The target is a DUF1318 domain-containing protein from Sphingomonadales.

Target sequence: MIRFIKKSCFQSLSRTAFALGLTLATAAGAQGGDDILQSGLANGVIGEKIDGYMGFAKSPSSSIKASVDALNIKRRAAYTAEAAKRGVTVEEWAVAVGCKTLASRVQDGQFYALADGKWQKKSGPIALPSTCG

Starting nanobody binder, numbered sequentially along the chain: EVQLVESGGGLVQPGGSLRLSCAASGFTSGTIGMGWFRQAPGQEREFVAWILFILNKTYYSDSAKGRFTISRDNAKNTVYLQMNSLKPEDTGVYFCAKSSFNLNRLQISFSWGQGTQVTVSS

Here is the predicted structure of the unmutated complex.
């Protein structure tokens, strides 16, 4: 597939994600920001955006902000690696993942935002744009 | 199936303008982006312009920036390439391309048109 936009300068995450399946399970249990992120989600301070990144529906504490920023850095690195494999832009892959996240991982009561940037509280299935498939 | 139909190519003098059009028909659900590539004789196909539909974000090659504008009809899977200040170097076959996302498989696939000839010559 043809790459038509500049490559992101990146490396590393692609190999780690595949080669260490057993350590990924233990690392997932050890991620230090998970309780902070879950609290931010439950309190409606943070939410998922269709662009593939976590955002702030309300003003966050410093610890919530730090955890979201760290998550988004990791996501961008992962999206960069996957986009390179597929010959698409980082933004195109991030949006594709954002579609999937809003379709499957956002729970009722949590906040999300579509492309208009308006925060909404999920109640039943999210009405995704037709471009999400 | 998806069909991409380009139009608007032709012969134009240096400094002139052309407007290319690409309509996607058939099953178009999951269209994430559309854009244009070009190929001169003996050269590899190169990127020209792209629009990412969900975010309405546009991308241009260095050679297109400032002279070409990609736009879409928001109600349709149709994109346009306005090409101004055309140069002989812009000569080639211009291909429309479309990316489609399959949500369940988490896969992006590409479809290509047949191309439209653009010739910039005095």
């Amino acid at each position: 597939m043809i790459r038509f936009i500049k490559k992101s300068c990146f490396q590393s995450l692609s190999r780690t994600a595949f080669a260490l399946g057993l350590t990924l399970a233990t690392a997932a249990g050890a991620q230090g920001g998970d309780d902070i992120l879950q609290s931010g989600l439950a309190n409606g301070v943070i939410g998922e955006k269709i662009d593939g990144y976590m955002g702030f529906a309300k003003s966050p504490s410093s610890s919530i902000k730090a955890s979201v920023d760290a998550l988004n850095i990791k996501r961008r690195a992962a999206y960069t690696a996957e986009a390179a494999k597929r010959g698409v832009t980082v933004e195109e892959w991030a949006v594709a993942v954002g579609c999937k996240t809003l379709a499957s991982r956002v729970q009722d009561g949590q906040f999300y935002a579509l492309a208009d940037g308006k925060w909404q509280k999920k109640s039943g299935p999210i009405a995704l744009p037709s471009t999400c498939g | 199936e998806v069909q991409l139909v380009e139009s608007g190519g032709g012969l134009v003098q240096p400094g002139g303008s052309l407007r290319l059009s690409c309509a996607a028909s058939g099953f178009t659900s999951g269209t994430i982006g559309m854009g244009w590539f070009r190929q001169a004789p003996g050269q590899e196909r190169e990127f020209v312009a792209w629009i990412l539909f969900i975010l309405n974000k546009t991308y241009y090659s260095d050679s297109a920036k400032g002279r070409f504008t990609i736009s879409r009809d928001n109600a349709k899977n149709t994109v346009y390439l306005q090409m101004n200040s055309l140069k002989p170097e812009d000569t080639g076959v211009y291909f429309c391309a479309k990316s489609s996302f399959n949500l369940n498989r988490l896969q992006i696939s590409f479809s290509w048109g047949q191309g439209t000839q653009v010739t910039v010559s005095s």

All structures and outcomes here are computed predictions, not laboratory measurements.

Q: Binder Tyr59 grazes target Thr89 and Glu91, while Ile108 rests against target Val88 and Trp93. What do Tyr59→Met and Ile108→Gln do together?

A: The predicted effect is strongly negative, so the start remains the working design. No reliable binding position emerges. Polar glutamine probably suits the hydrophobic patch poorly, though either edit could be responsible.

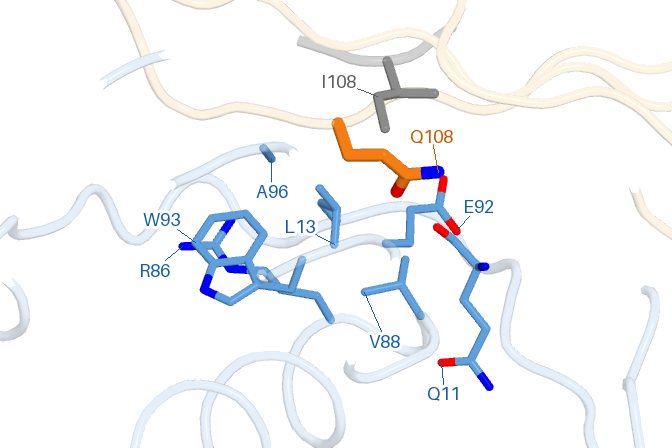
Ile108→Gln near target Val88 and Trp93, with the old side chain gray, the new one orange and target residues blue. Dashes in these pictures mark polar contacts in a single prediction; a bond that most other predictions lack is treated as absent in the text.

Q: Binder Leu55 lies against target Asp51 and Val95. How does Leu55→Lys fare?

A: It is expected to hurt badly and is dropped. The binder's placement becomes uncertain. Lysine could in principle pair with aspartate, but covering valine with a nonpolar side chain seems to matter more.

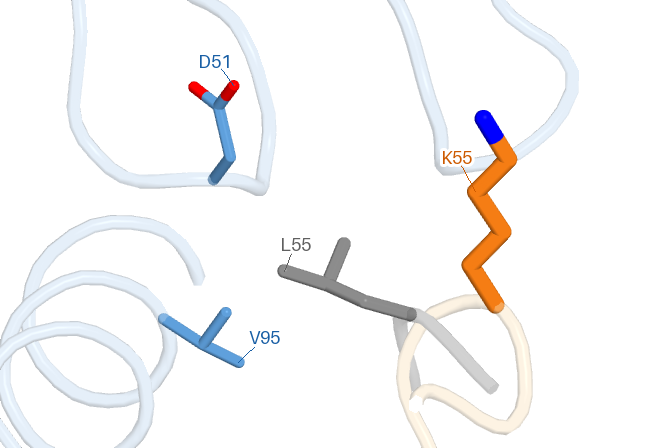
Leu55→Lys, overlaid on the earlier pose beside target Asp51 and Val95.

Q: Binder Ile54 touches target Ile50, Val95 and Thr131, while the binder's Gln107 has no consistent partner. What follows from Ile54→Thr with Gln107→Glu?

A: The predicted effect is positive, and this becomes the working design. The binder shifts, Thr54 keeps only target Val95, and Glu107 brushes target Ala17. These contacts do not explain the gain.

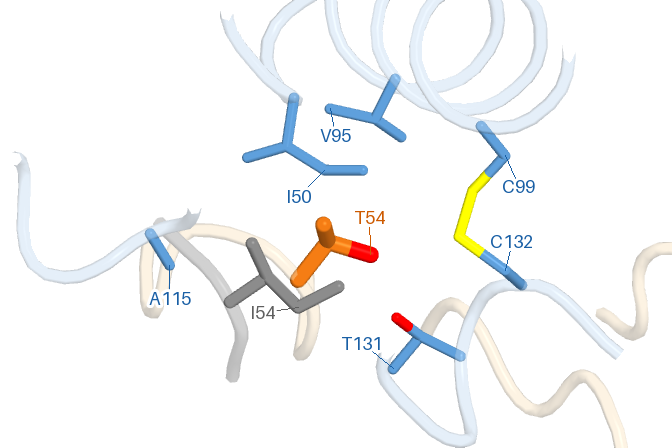
Ile54→Thr near target Ile50, Val95 and Thr131.

Q: With binder Ile108 against target Val88 and Trp93, what does Ile108→Val do?

A: The edit is expected to hurt, so isoleucine stays. Valine reaches both partners, and binder Tyr59 picks up target Ile2. Being one carbon smaller, valine may fill the patch less completely.

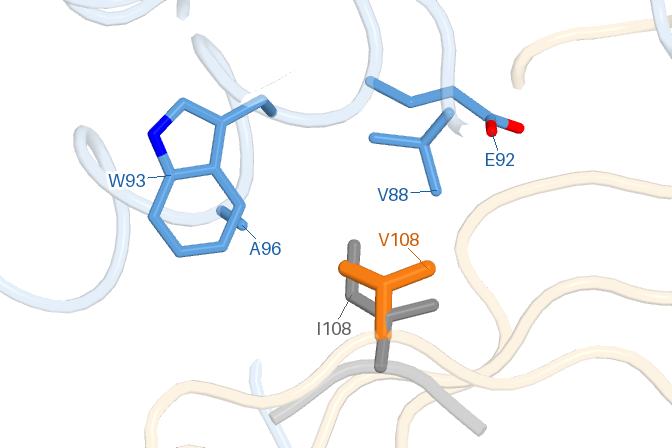
Ile108→Val beside target Val88 and Trp93.

Q: Binder Gly30 forms a backbone hydrogen bond with target Ser130, and Phe101 covers target Ala96, Cys99 and Cys132. What about Gly30→Asn with Phe101→Ile?

A: The predicted effect is about neutral, and neither is kept. The backbone bond, which needs no particular side chain, survives a shift in pose. Ile101 loses target Cys99, perhaps offset by binder Leu106 and Ile108 reaching target Ala96 and by a backbone hydrogen bond between binder Leu103 and target Lys100.

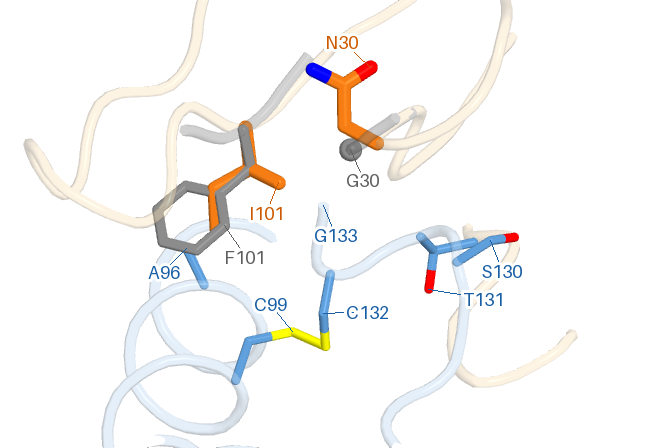
Phe101→Ile and Gly30→Asn with target Ala96, Cys99, Ser130 and Cys132.

Q: Binder Ser99 hydrogen-bonds to target Glu92, and Glu107 skims target Ala17. How does a design with Ser99→Lys and Glu107→Thr compare?

A: The pair is expected to help and enters the working design. Lys99 lies along target Glu92 and forms a salt bridge with it, while Thr107 grazes target Arg86. As the binder shifts, Ile32 gains target Thr131, Leu52 gains target Val95, and Phe110 leaves target Val88. Charge pairing is a plausible cause, though it is not tested alone.

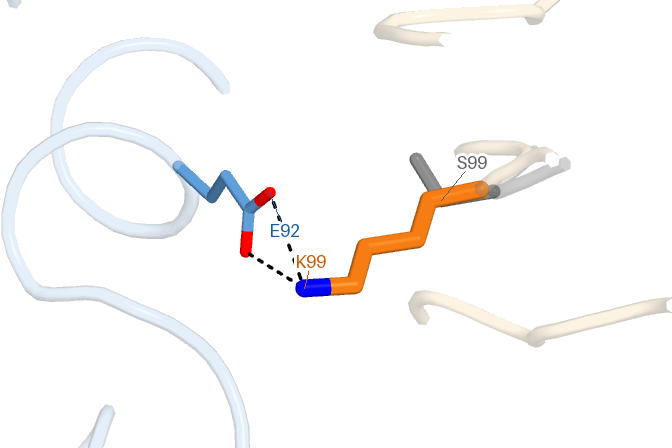
Ser99→Lys beside target Glu92.

Q: Binder Ile108 still meets target Val88 and Trp93. What does Ile108→Val do in this setting?

A: Its predicted effect is again negative, and it is set aside. Valine keeps both partners, but other contacts rearrange, with binder Leu52 leaving target Val95 and Phe101 leaving target Cys99. The repeat suggests that isoleucine's extra bulk matters.

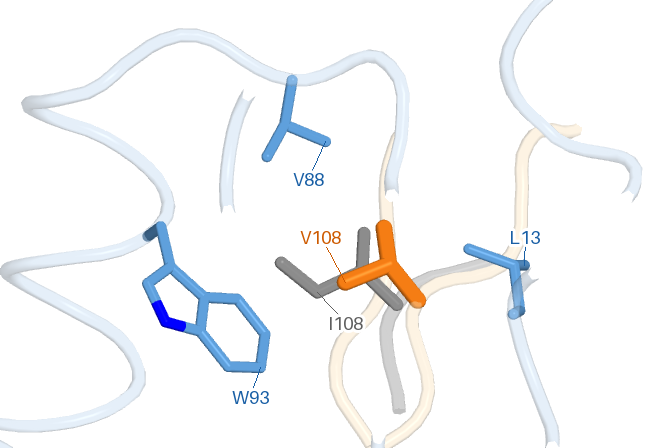
Ile108→Val with target Leu13, Val88 and Trp93.

Q: Binder Thr54 now contacts target Ile50 and Val95, and Leu103 contacts target Cys99, Lys100 and Ala103. What comes of Thr54→Ile with Leu103→Ile?

A: Together they are expected to hurt, and the working design stands. Ile54 adds target Pro129 and Thr131, while Ile103 loses target Ala103. Branching nearer the backbone may shorten the reach of binder position 103, but the two effects cannot be separated.

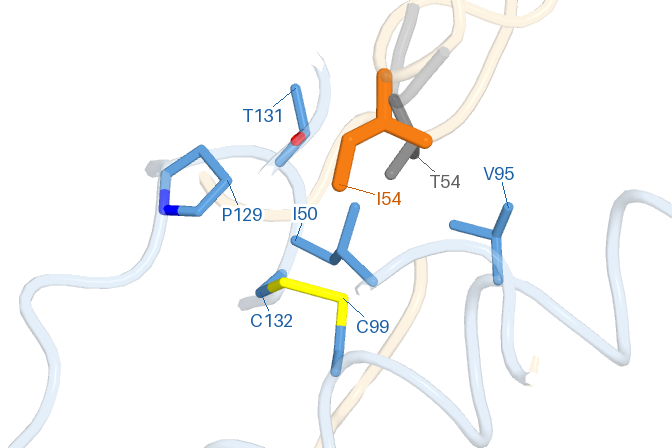
Thr54→Ile among target Ile50, Val95, Pro129 and Thr131.

Q: Binder Phe101 sits on target Ala96, Cys99 and Cys132. What is the effect of Phe101→Leu?

A: The predicted effect is positive, and the edit is carried forward. Leucine keeps the same partners. Binder Leu103 gains a backbone hydrogen bond with target Lys100, and Leu106 trades target Lys100 for Ala96. A hydrophobic group smaller than the ring may let the loop settle closer to the target helix.

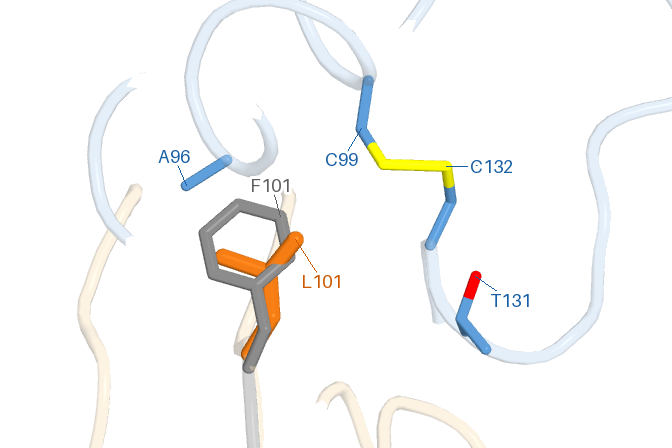
Phe101→Leu against target Ala96, Cys99 and Cys132.

Q: Binder Leu55 touches target Asp51 and Val95, while Leu103 lies against target Cys99 and Lys100. How do Leu55→Arg and Leu103→Asp fare?

A: They are expected to hurt severely and are discarded. No dependable pose is found. Each new charge has an opposite charge nearby, yet losing nonpolar packing and shielding charges from water probably cost more than pairing returns.

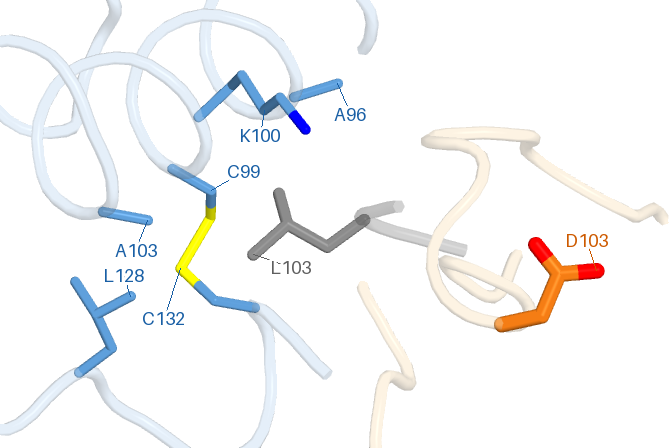
Leu103→Asp, overlaid on the earlier pose near target Cys99, Lys100 and Ala103.

Q: Binder Thr54 meets target Ile50 and Val95, and Lys99 pairs with target Glu92. What happens with Thr54→Ile and Lys99→Glu?

A: A large negative effect is predicted, so neither stays. The binder docks differently, with Ile54 on target Trp93, Ala96 and Lys100, and Glu99 in a salt bridge with target Arg86. Repulsion from target Glu92 may drive the move.

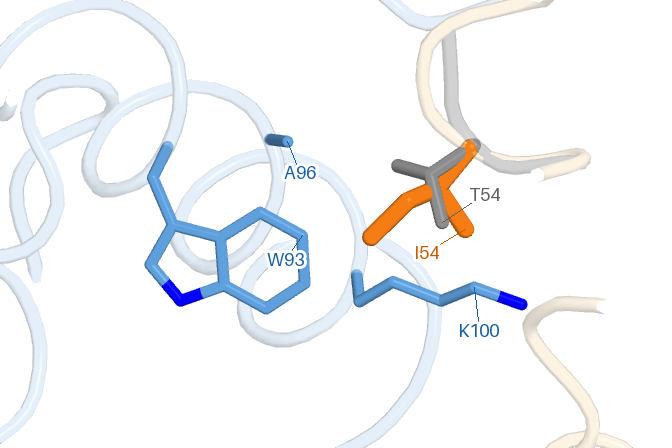
Thr54→Ile with target Trp93, Ala96 and Lys100, the old binder overlaid on the new pose.

Q: What does Thr54→Asn do, where the binder's threonine touches target Ile50 and Val95?

A: This edit is expected to hurt greatly, and threonine remains. Asn54 keeps target Val95 and hydrogen-bonds to target Thr131, but loses target Ile50. Its more polar amide may be a poor substitute for threonine's compact, methyl-bearing branch.

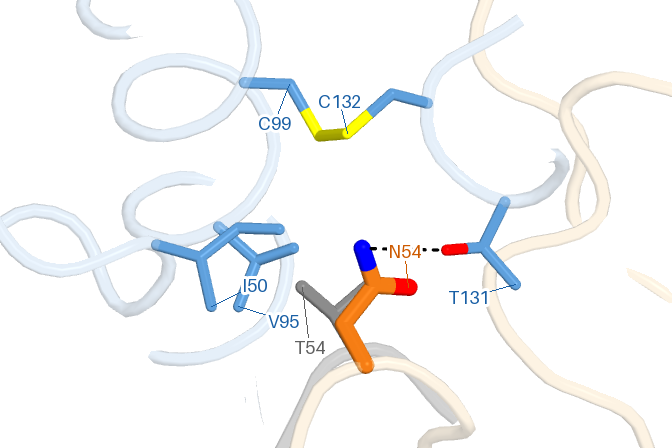
Thr54→Asn near target Ile50, Val95 and Thr131.

Q: Binder Ser29 lightly contacts target Ser130 and Gly133, and Thr54 rests on target Ile50 and Val95. What about Ser29→Phe with Thr54→Ile?

A: The predicted effect is negative, leaving the working design unchanged. Phe29 leans on target Ser130 and Ile54 adds target Thr131, while binder Ile108 loses target Glu92. Added bulk on one side may disturb the fit elsewhere.

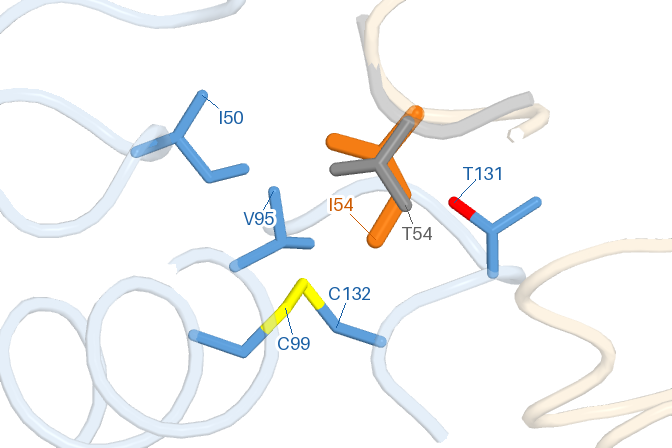
Thr54→Ile beside target Ile50, Val95 and Thr131.

Q: Binder Ile32 and Lys99 both contact target Glu92, the lysine through a salt bridge. How does Ile32→Leu with Lys99→Glu compare?

A: The combination is expected to hurt a great deal and is not kept. The binder shifts, Leu32 has no lasting partner, and Glu99 only brushes target Ser8. Like charges repelling is again plausible, although Leu32 may contribute.

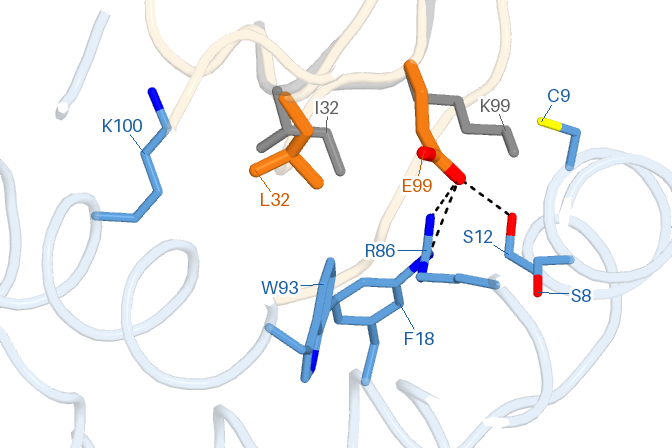
Lys99→Glu and Ile32→Leu with target Ser8, Arg86 and Trp93, the old binder overlaid on the new pose.

Q: With binder Thr54 against target Ile50 and Val95, what does Thr54→Pro do?

A: Its predicted effect is negative, so threonine is retained. Pro54 touches target Val95 and Thr131 but not Ile50, and binder Ile32 and Ile108 both leave target Glu92. Proline's rigid backbone may alter how the loop sits.

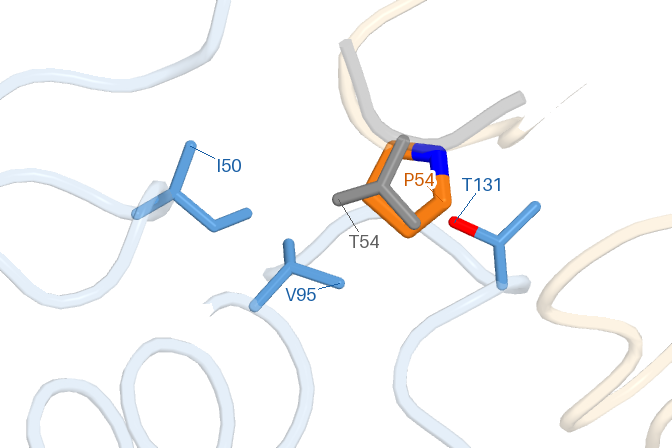
Thr54→Pro with target Ile50, Val95 and Thr131.

Q: Binder Phe53 grazes target Thr131, and Thr107 grazes target Arg86. What follows from Phe53→Ile and Thr107→Ser?

A: Little change is predicted, and the working design stays. Binder Ile53 and Ile32 settle against target Thr131, while Ser107 still only skims target Arg86. Both edited positions seem peripheral.

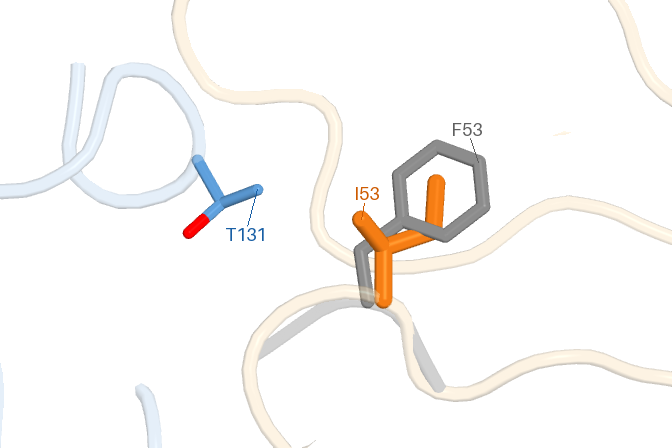
Phe53→Ile beside target Thr131.

The best design overall carries Ile54→Thr, Ser99→Lys, Phe101→Leu and Gln107→Thr, whose combined predicted effect relative to the start is strongly positive.

Its sequence is: EVQLVESGGGLVQPGGSLRLSCAASGFTSGTIGMGWFRQAPGQEREFVAWILFTLNKTYYSDSAKGRFTISRDNAKNTVYLQMNSLKPEDTGVYFCAKKSLNLNRLTISFSWGQGTQVTVSS

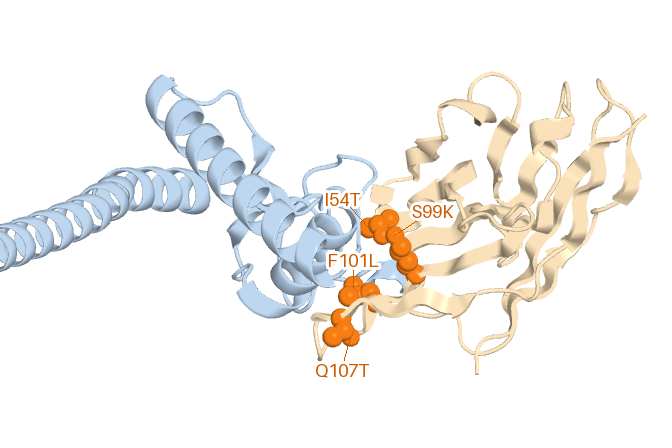
The whole final complex, with the target pale blue, the binder pale orange and side chains that differ from the start as orange spheres.

The predictions favor a binder that combines hydrophobic packing with polar partners for target Glu91 and Glu92. Binder Lys57 and Lys99 form the respective salt bridges, supported by hydrogen bonds from binder Tyr59 and Trp50. Binder Leu101, Leu103 and Leu106 cover the target helix from Trp93 to Lys100, with leucine preferred over phenylalanine at 101. Isoleucine is favored over valine at binder position 108, against target Val88 and Trp93. Around target Val95, the preferred binder residues are compact Thr54 and nonpolar Leu55.

The predictions argue against charge at binder position 55 and asparagine or proline at 54. On the weaker evidence of paired edits, they also disfavor isoleucine at 54, acidic side chains at 99 or 103, and glutamine at 108.